# Fitting a minibinder to an FMN-binding protein

The binder covers a stretch of β-sheet on an FMN-binding protein from Thermoanaerobaculum, where aromatic and aliphatic side chains lie among loops and charged residues. It has 65 residues and reaches this surface mainly through its first and third helices. All structures and outcomes here are computed, not measured, and real binding may differ.

Target sequence: MCFNGTLLRRGGALLLPGLCAAVLSARVLKTPEEAIALAFPGTQVTKEAHYLTPQQKATLAAQGVGEVPGLVFQYRVQREGQLLAFAYLDTHRVRTLPETLLVILNPQGQVLRVEVLAFAEPPDYLPRESWYRQFAGTSPEKPPRLGENLRPVAGATLTAQATATAVRRVLALHQVLSP

Starting binder: SELRRQIRDAAKDTVRQFRRALGDEGDDEDDYDSLKAKAEENNNVIMVENIDELEALDEEIKELE

In silico complex, binder last:
């Protein structure tokens, strides 16, 4: 007997490949490609690596957005040659464990959406989806900050602060990469 | 050679950031295997892919030197 889980007939505590994958993916919510495809159906997505020059890093250091990586992964989202969005991966520590965000910007550099792609802290530290909608429309001129234009989150303050800082970092990065 | 050095330094900065995000206090910028293992402990396949890309870049630059 054969189907996708070919390990069913092995002795002992047989593990289906899919079952093992499900356990391993418990902390990964979405891939970047899945998140973009949901937000922008029928688009072409290209991933590029951008390195920051020492001068660009110095410019960013002056803005107090935490440590900026020397290499940045950027997604460009296009439909029939028209640019619809940029997206950036940002991986950072929340409390003791990391999360990975996808920050999606319109062509004008304003935030369209923030997606949580991977979250390693306990689920109670993950803000509800509606909290992330507050980032929409933020920009370098109106950056996201807790207690100003973002509601705080009881029981998830470290996550909310890490997210707000990460989005400010991406906004600053995008300005440097998009002259 | 100056451009190659800048790119390598940028890759090292990213490795260091990933170690900080993972709570890893190691400082061996060339030990991609240990970094990847820690990302796998966190089930973060996105970081693993990014680490693979950084390693490939480092290998390409080493071959030009």
């Amino acid at each position: 007997m054969c189907f996708n889980g070919t390990l069913l007939r092995r002795g002992g505590a047989l593990l289906l490949p899919g079952l093992c994958a499900a356990v391993l993916s418990a902390r990964v919510l979405k891939t970047p490609e899945e998140a973009i495809a949901l937000a922008f159906p029928g688009t072409q997505v290209t991933k590029e690596a951008h390195y920051l020059t020492p001068q660009q890093k110095a410019t960013l250091a002056a803005q107090g957005v935490g440590e900026v990586p020397g290499l940045v992964f950027q997604y460009r989202v296009q439909r029939e040659g028209q640019l619809l969005a940029f997206a950036y991966l940002d991986t950072h520590r929340v409390r003791t464990l990391p999360e990975t965000l996808l920050v999606i910007l319109n062509p004008q550099g304003q935030v369209l959406r923030v997606e949580v792609l991977a979250f390693a802290e306990p689920p109670d530290y993950l803000p509800r989806e509606s909290w992330y909608r507050q980032f929409a429309g933020t920009s370098p001129e109106k950056p996201p900050r807790l207690g100003e234009n973002l509601r705080p989150v009881a029981g998830a303050t470290l996550t909310a602060q890490a997210t707000a800082t990460a989005v400010r970092r991406v906004l600053a990065l995008h300005q440097v990469l998009s002259p | 050679s100056e451009l190659r050095r800048q790119i390598r330094d940028a890759a090292k900065d990213t490795v260091r950031q990933f170690r900080r995000a993972l709570g890893d206090e190691g400082d061996d910028e060339d030990d991609y295997d240990s970094l990847k293992a820690k990302a796998e402990e966190n089930n973060n396949v996105i970081m693993v892919e990014n680490i693979d890309e950084l390693e490939a870049l480092d290998e390409e630059i080493k071959e030009l030197e």

Each variant is made from the running best, initially the starting binder, and compared with it.

## Around the target's P98 and central sheet

Would the R20K, N42V variant hurt the binder's grip on the target?

Prediction: No, it would greatly improve it, and both edits carry forward. On helix 1, K20 keeps arginine's salt bridge to target E67. On helix 2, V42 keeps the contact with target P98 and adds A120. Valine plausibly suits these nonpolar residues better than asparagine, though neither edit is tested alone.

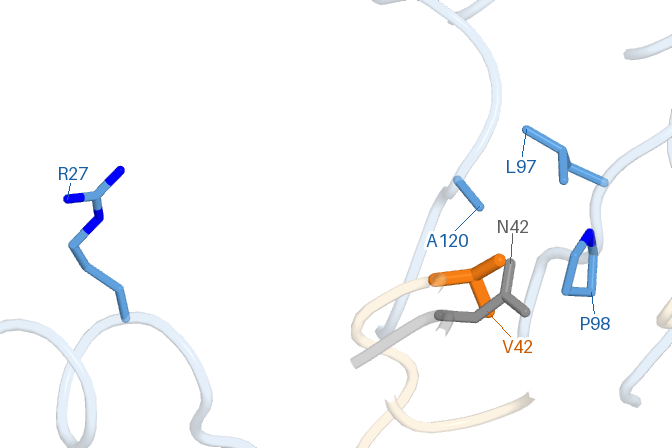
N42V beside target R27, L97, P98 and A120, with the old side chain gray, the new one orange and target residues blue. In every panel, a dashed line is a polar contact in that particular model; the discussion ignores those that don't recur across predictions.

Would the I7V, A10G, V42A variant outcompete the running best?

Prediction: No, plausibly it would lose. V7 still meets target Y51, but G10 loses that ring and only grazes target G70, while A42 gives up target A120. Smaller side chains probably loosen the fit, and glycine may also destabilise helix 1.

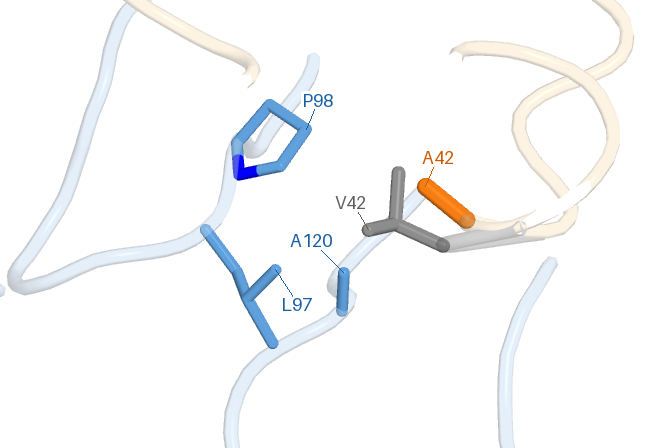
V42A beside target L97, P98 and A120.

The claim is that D13N, N44M, I46L makes a better binder than the running best. Agree or disagree?

Prediction: Disagree; it binds far worse. In the running best, D13 forms a salt bridge with target K57, loop residue N44 hydrogen-bonds to target T100, and I46 on helix 3 nestles among target P32, L89, T100 and L117. The variant cannot be placed reliably, so the lost charge, lost amide and reshaped side chain all remain suspects.

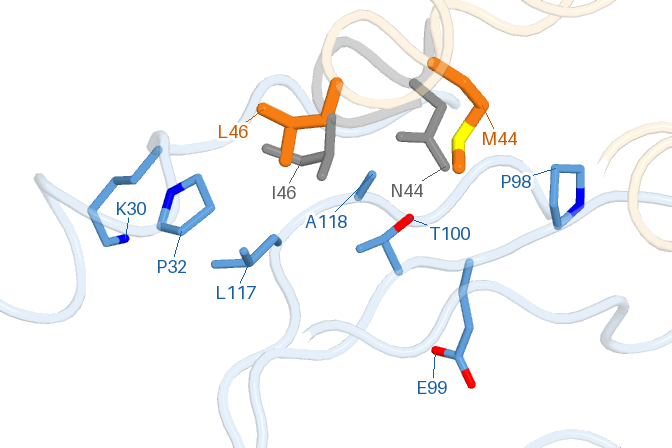
I46L and N44M near target P32, T100, L117 and A118.

How would you characterise the binding outcome of F18N, E49Q?

Prediction: Severely impaired binding. F18 on helix 1 rests against target T91, whereas N18 finds no lasting partner. Position 49 on helix 3 has none before or after. So small a change in contacts hardly explains the drop; phenylalanine may also support the binder's own fold.

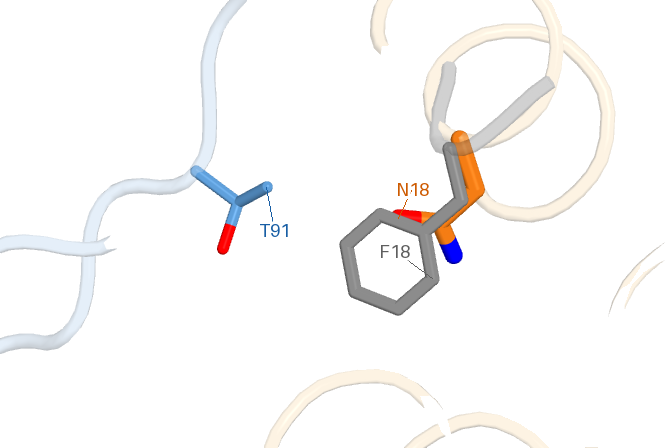
F18N beside target T91.

Is Q17W, I46Y, E49R deleterious to binding?

Prediction: Yes, strongly, and no dependable bound arrangement emerges. Binder Q17 had lain along target E67 and P69 and hydrogen-bonded to the backbone of target V68. Tryptophan may not reproduce that bond, and tyrosine may overfill the nonpolar site that I46 occupies.

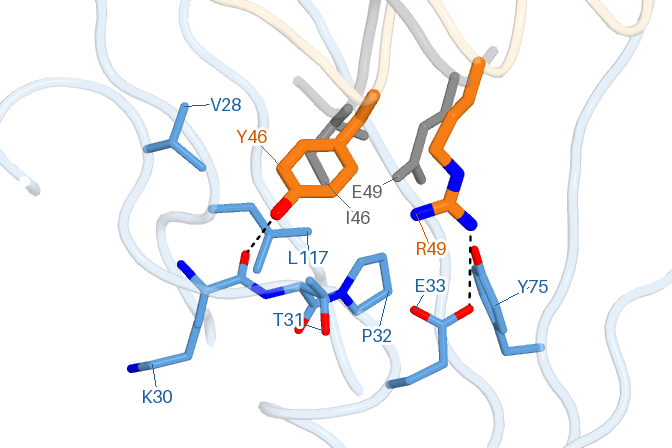
I46Y and E49R near target P32, E33, Y75 and L117.

## Helix 1 along the target's G70 loop and H92 strand

Would the A10H, T14M, F18T variant loosen the binder's hold?

Prediction: Yes, it would weaken binding sharply, leaving the binder's placement uncertain. In the running best, A10 sits against target Y51 and G70, and T14 hydrogen-bonds to the backbone of target G70 and L71. Histidine may crowd this close approach, methionine has no hydroxyl, and F18T removes the ring beside target T91.

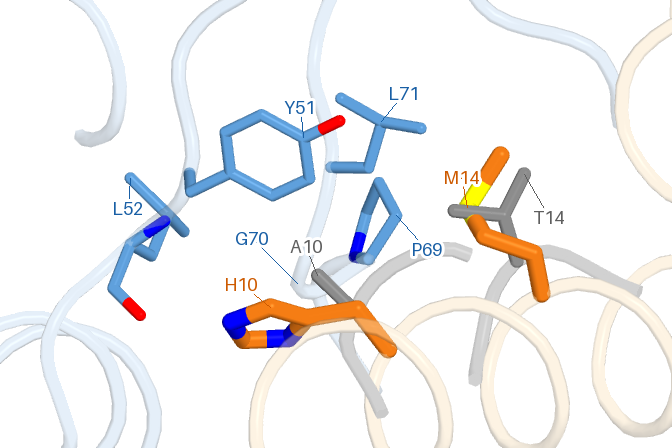
A10H and T14M near target Y51, P69, G70 and L71.

Would the A21L, L57Y variant beat the running best to the target?

Prediction: No, it would probably lose. L21 extends alanine's contact with target H92 to T91 and R93. On helix 3, Y57 lies against target A49, L71 and F73, where leucine only brushed the surface. Binder F18 and L22, however, lose their contacts with target T91 and P98, so the added bulk may unsettle neighbouring packing.

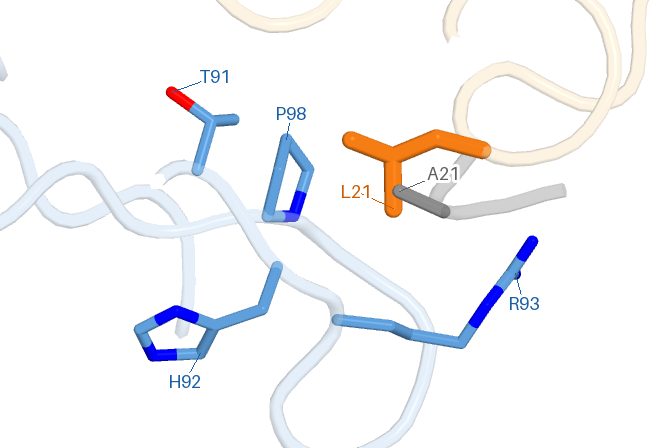
A21L beside target T91, H92, R93 and P98.

Suppose T14M, K20D is said to bind better than the running best. Do you agree?

Prediction: Disagree; it binds much worse, with no trustworthy placement. T14M again removes the hydroxyl facing the target backbone, and K20D puts a negative charge where lysine paired with target E67. Either could be responsible.

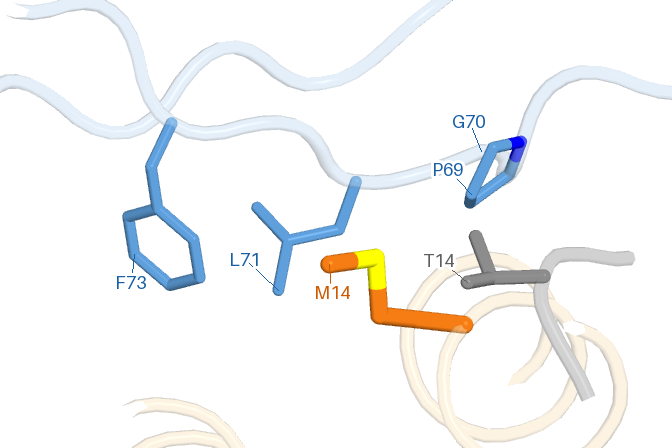
T14M beside target P69, G70, L71 and F73.

What is the binding outcome of I7M, A21V?

Prediction: Improved binding, and this becomes the running best. M7 stays against target Y51, and V21 reaches target R93 as well as H92. On helix 3, L57 gains target F73 and I61 gains target Y51. Binder F18, L22 and M47 lose contacts, so the similar losses with A21L, L57Y are unlikely to explain that result alone.

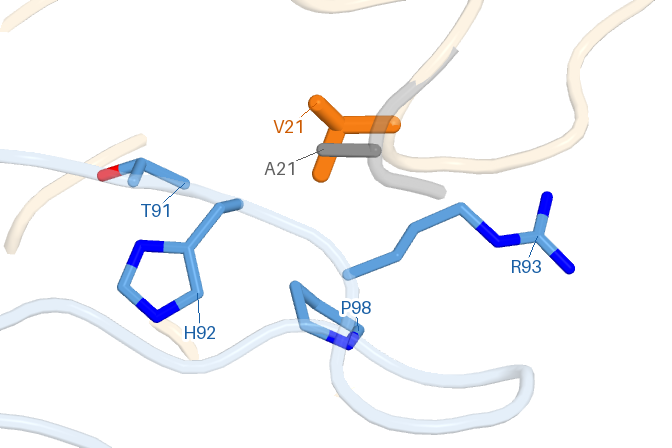
A21V beside target T91, H92, R93 and P98.

## Helices 2 and 3 across the sheet

Is M7D, E53W deleterious to binding?

Prediction: No, it is about neutral, and the running best stays. D7 still touches target Y51. W53 trades glutamate's salt bridge with target K47 for contacts with target A49 and L71, keeping F73. Binder L57 and I61 lose their packing, so gains and losses may cancel.

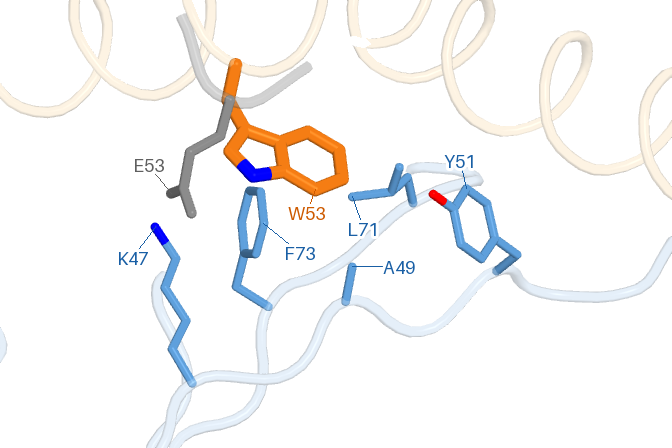
E53W among target K47, A49, L71 and F73.

Would the I46M, L57D variant hurt the binder's grip?

Prediction: Yes, severely, and the binder has no clear resting place. I46 had fitted against target L89, T100 and L117, and L57 against target L71 and F73. Methionine may be the wrong shape for the first site, while aspartate is probably costly to bury at the second.

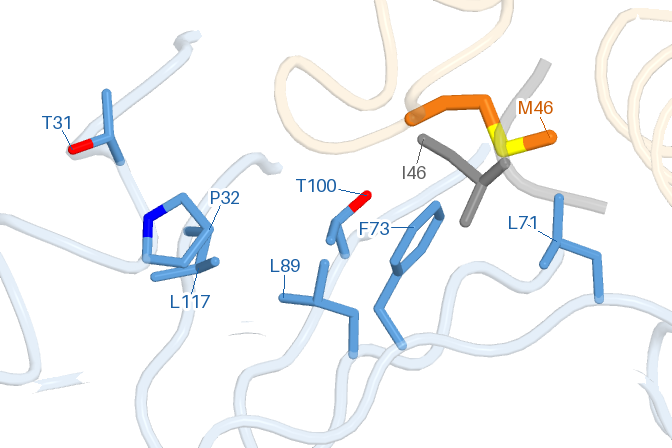
I46M near target P32, L89, T100 and L117.

Would the V42F, E53D variant outcompete the running best?

Prediction: Plausibly not; they look evenly matched, and neither edit is kept. F42 retains target P98, adds R27 and A120, and makes a backbone hydrogen bond to target T100. The shorter D53 loses target K47 and F73. Either the edits offset each other or both positions are tolerant.

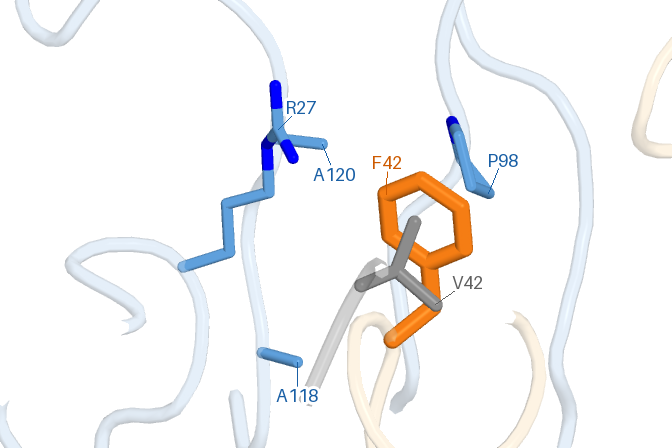
V42F near target R27, P98, A118 and A120, with the old binder laid onto the new pose.

## The charged edges and neighbouring packing

One might claim that D13A, V21W binds better than the running best. Agree or disagree?

Prediction: Disagree; it binds far worse, and its position on the target is unresolved. Alanine cannot supply D13's salt bridge to target K57 or a side-chain hydrogen bond to the backbone of target G70. Tryptophan may also be too large for valine's place beside target H92 and R93.

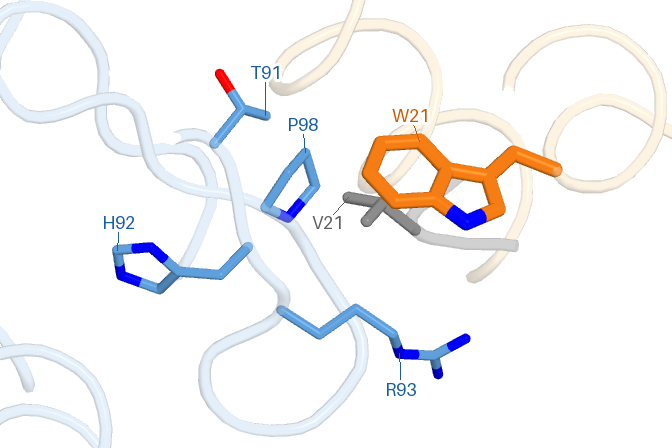
V21W near target T91, H92 and R93, with the variant laid onto the earlier design's pose.

How would you describe the binding outcome of D13E, T14A, N50L?

Prediction: Greatly impaired binding, with no reliable complex to inspect. D13E lengthens the acid facing target K57, T14A removes the hydroxyl beside target G70 and L71, and N50L replaces a helix 3 residue touching target F73. Disrupted hydrogen bonding to the target loop is a plausible cause.

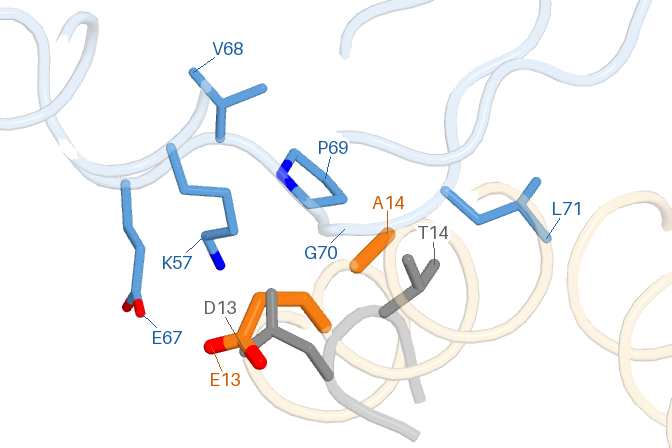
T14A and D13E near target K57, G70 and L71, with the variant laid onto the earlier design's pose.

Is L22F, I46V, E49R deleterious to binding?

Prediction: No, it is advantageous, and all three edits carry forward. F22 on helix 1 settles against target T91 and P98, where leucine only skimmed P98. V46 keeps target L89 and L117 and exchanges T100 for P32. R49 forms a salt bridge with target E33 that glutamate could not, despite lying near the positive target K47. E49R also appeared in the unsuccessful variant with Q17W and I46Y, which suggests that its companions caused that loss.

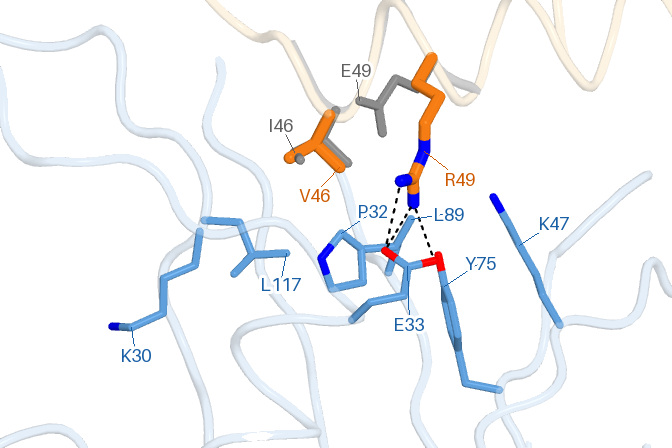
I46V and E49R among target P32, E33, K47, L89 and L117.

Would the A10V, D13E, R49K variant weaken the binder's hold?

Prediction: Yes, greatly, and no convincing docked arrangement remains. The charges that paired with target K57 and E33 are preserved, so side-chain geometry seems to matter. Valine may also crowd alanine's spot against target Y51 and G70.

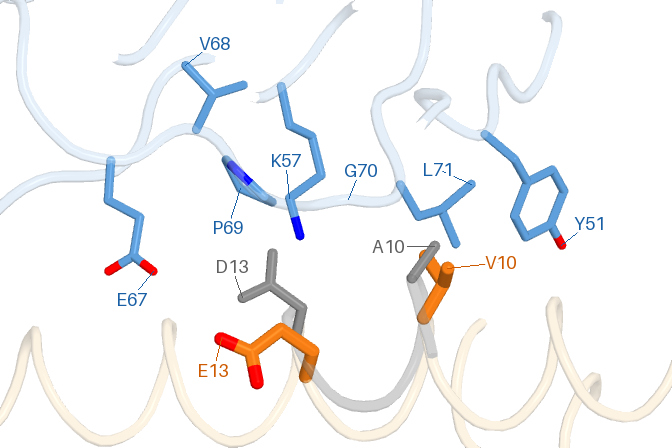
D13E and A10V near target Y51, K57, E67 and G70.

Would the D13E, R49S variant outcompete the running best?

Prediction: No, plausibly it would lose by a wide margin. E13 keeps the salt bridge to target K57 but loses the hydrogen bond to the backbone of target G70. S49 gives up the bridge to target E33, and binder K20 replaces R16 as the partner of target E67. Both direct losses could contribute.

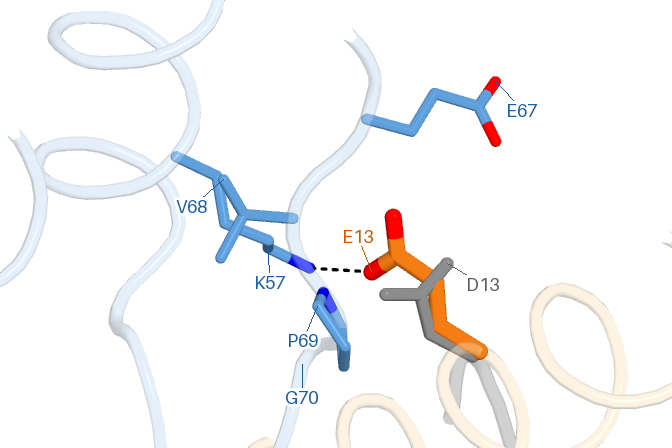
D13E beside target K57, E67 and G70.

The claim is that Q17E, N43Y is a better binder than the running best. Agree or disagree?

Prediction: Disagree; it binds far worse. E17 still touches target E67 and P69 but loses glutamine's hydrogen bond to the backbone of target V68 and sets acid beside acid. Binder R16 also loses its bridge to target E67. The loop residue Y43 newly meets target R27, which apparently does not compensate.

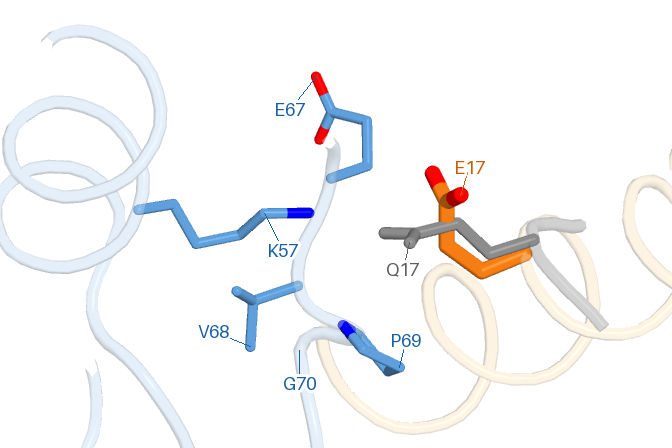
Q17E beside target E67, V68 and P69.

## The whole interface

The overall best is the L22F, I46V, E49R variant, which also carries I7M, R20K, A21V and N42V. It is predicted to bind far better than the starting binder, with a confidently modelled interface.

Final binder: SELRRQMRDAAKDTVRQFRKVFGDEGDDEDDYDSLKAKAEEVNNVVMVRNIDELEALDEEIKELE

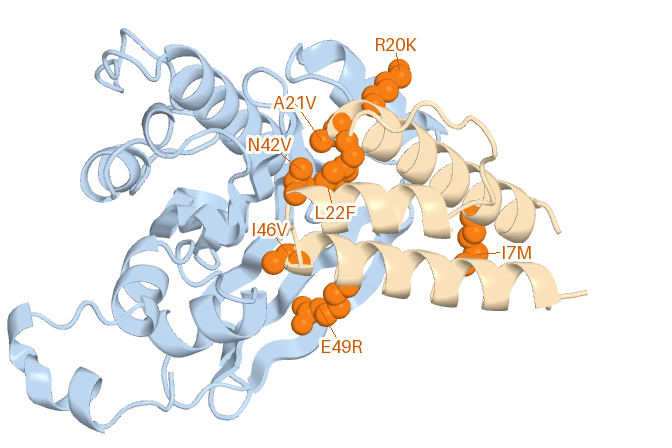
The final complex, with the target pale blue, the binder pale orange and side chains that differ from the start as orange spheres.

What does this target want from a binder? Because the edits come in groups, the preferences at single positions are inferences. On helix 1, the predictions favor D13, T14 and Q17, polar side chains that hydrogen-bond to the target backbone between V68 and L71, with D13 also pairing with target K57. They favor keeping alanine at binder position 10 and phenylalanine at 18.

Around that anchor, they favor well-sized nonpolar side chains on the binder: valine at 21 against target H92, phenylalanine at 22 and valine or phenylalanine at 42 against target P98, and β-branched valine or isoleucine at 46 against target L89 and L117. Arginine at binder position 49 suits target E33, while binder positions 7 and 53 appear more forgiving.

The predictions argue against replacing binder D13, even with glutamate, removing the hydroxyl at 14, or placing acids at 17 or 20 near target E67 or at 57 over the sheet. They also disfavor variants with leucine, methionine or tyrosine at 46, or a side chain larger than valine at 21.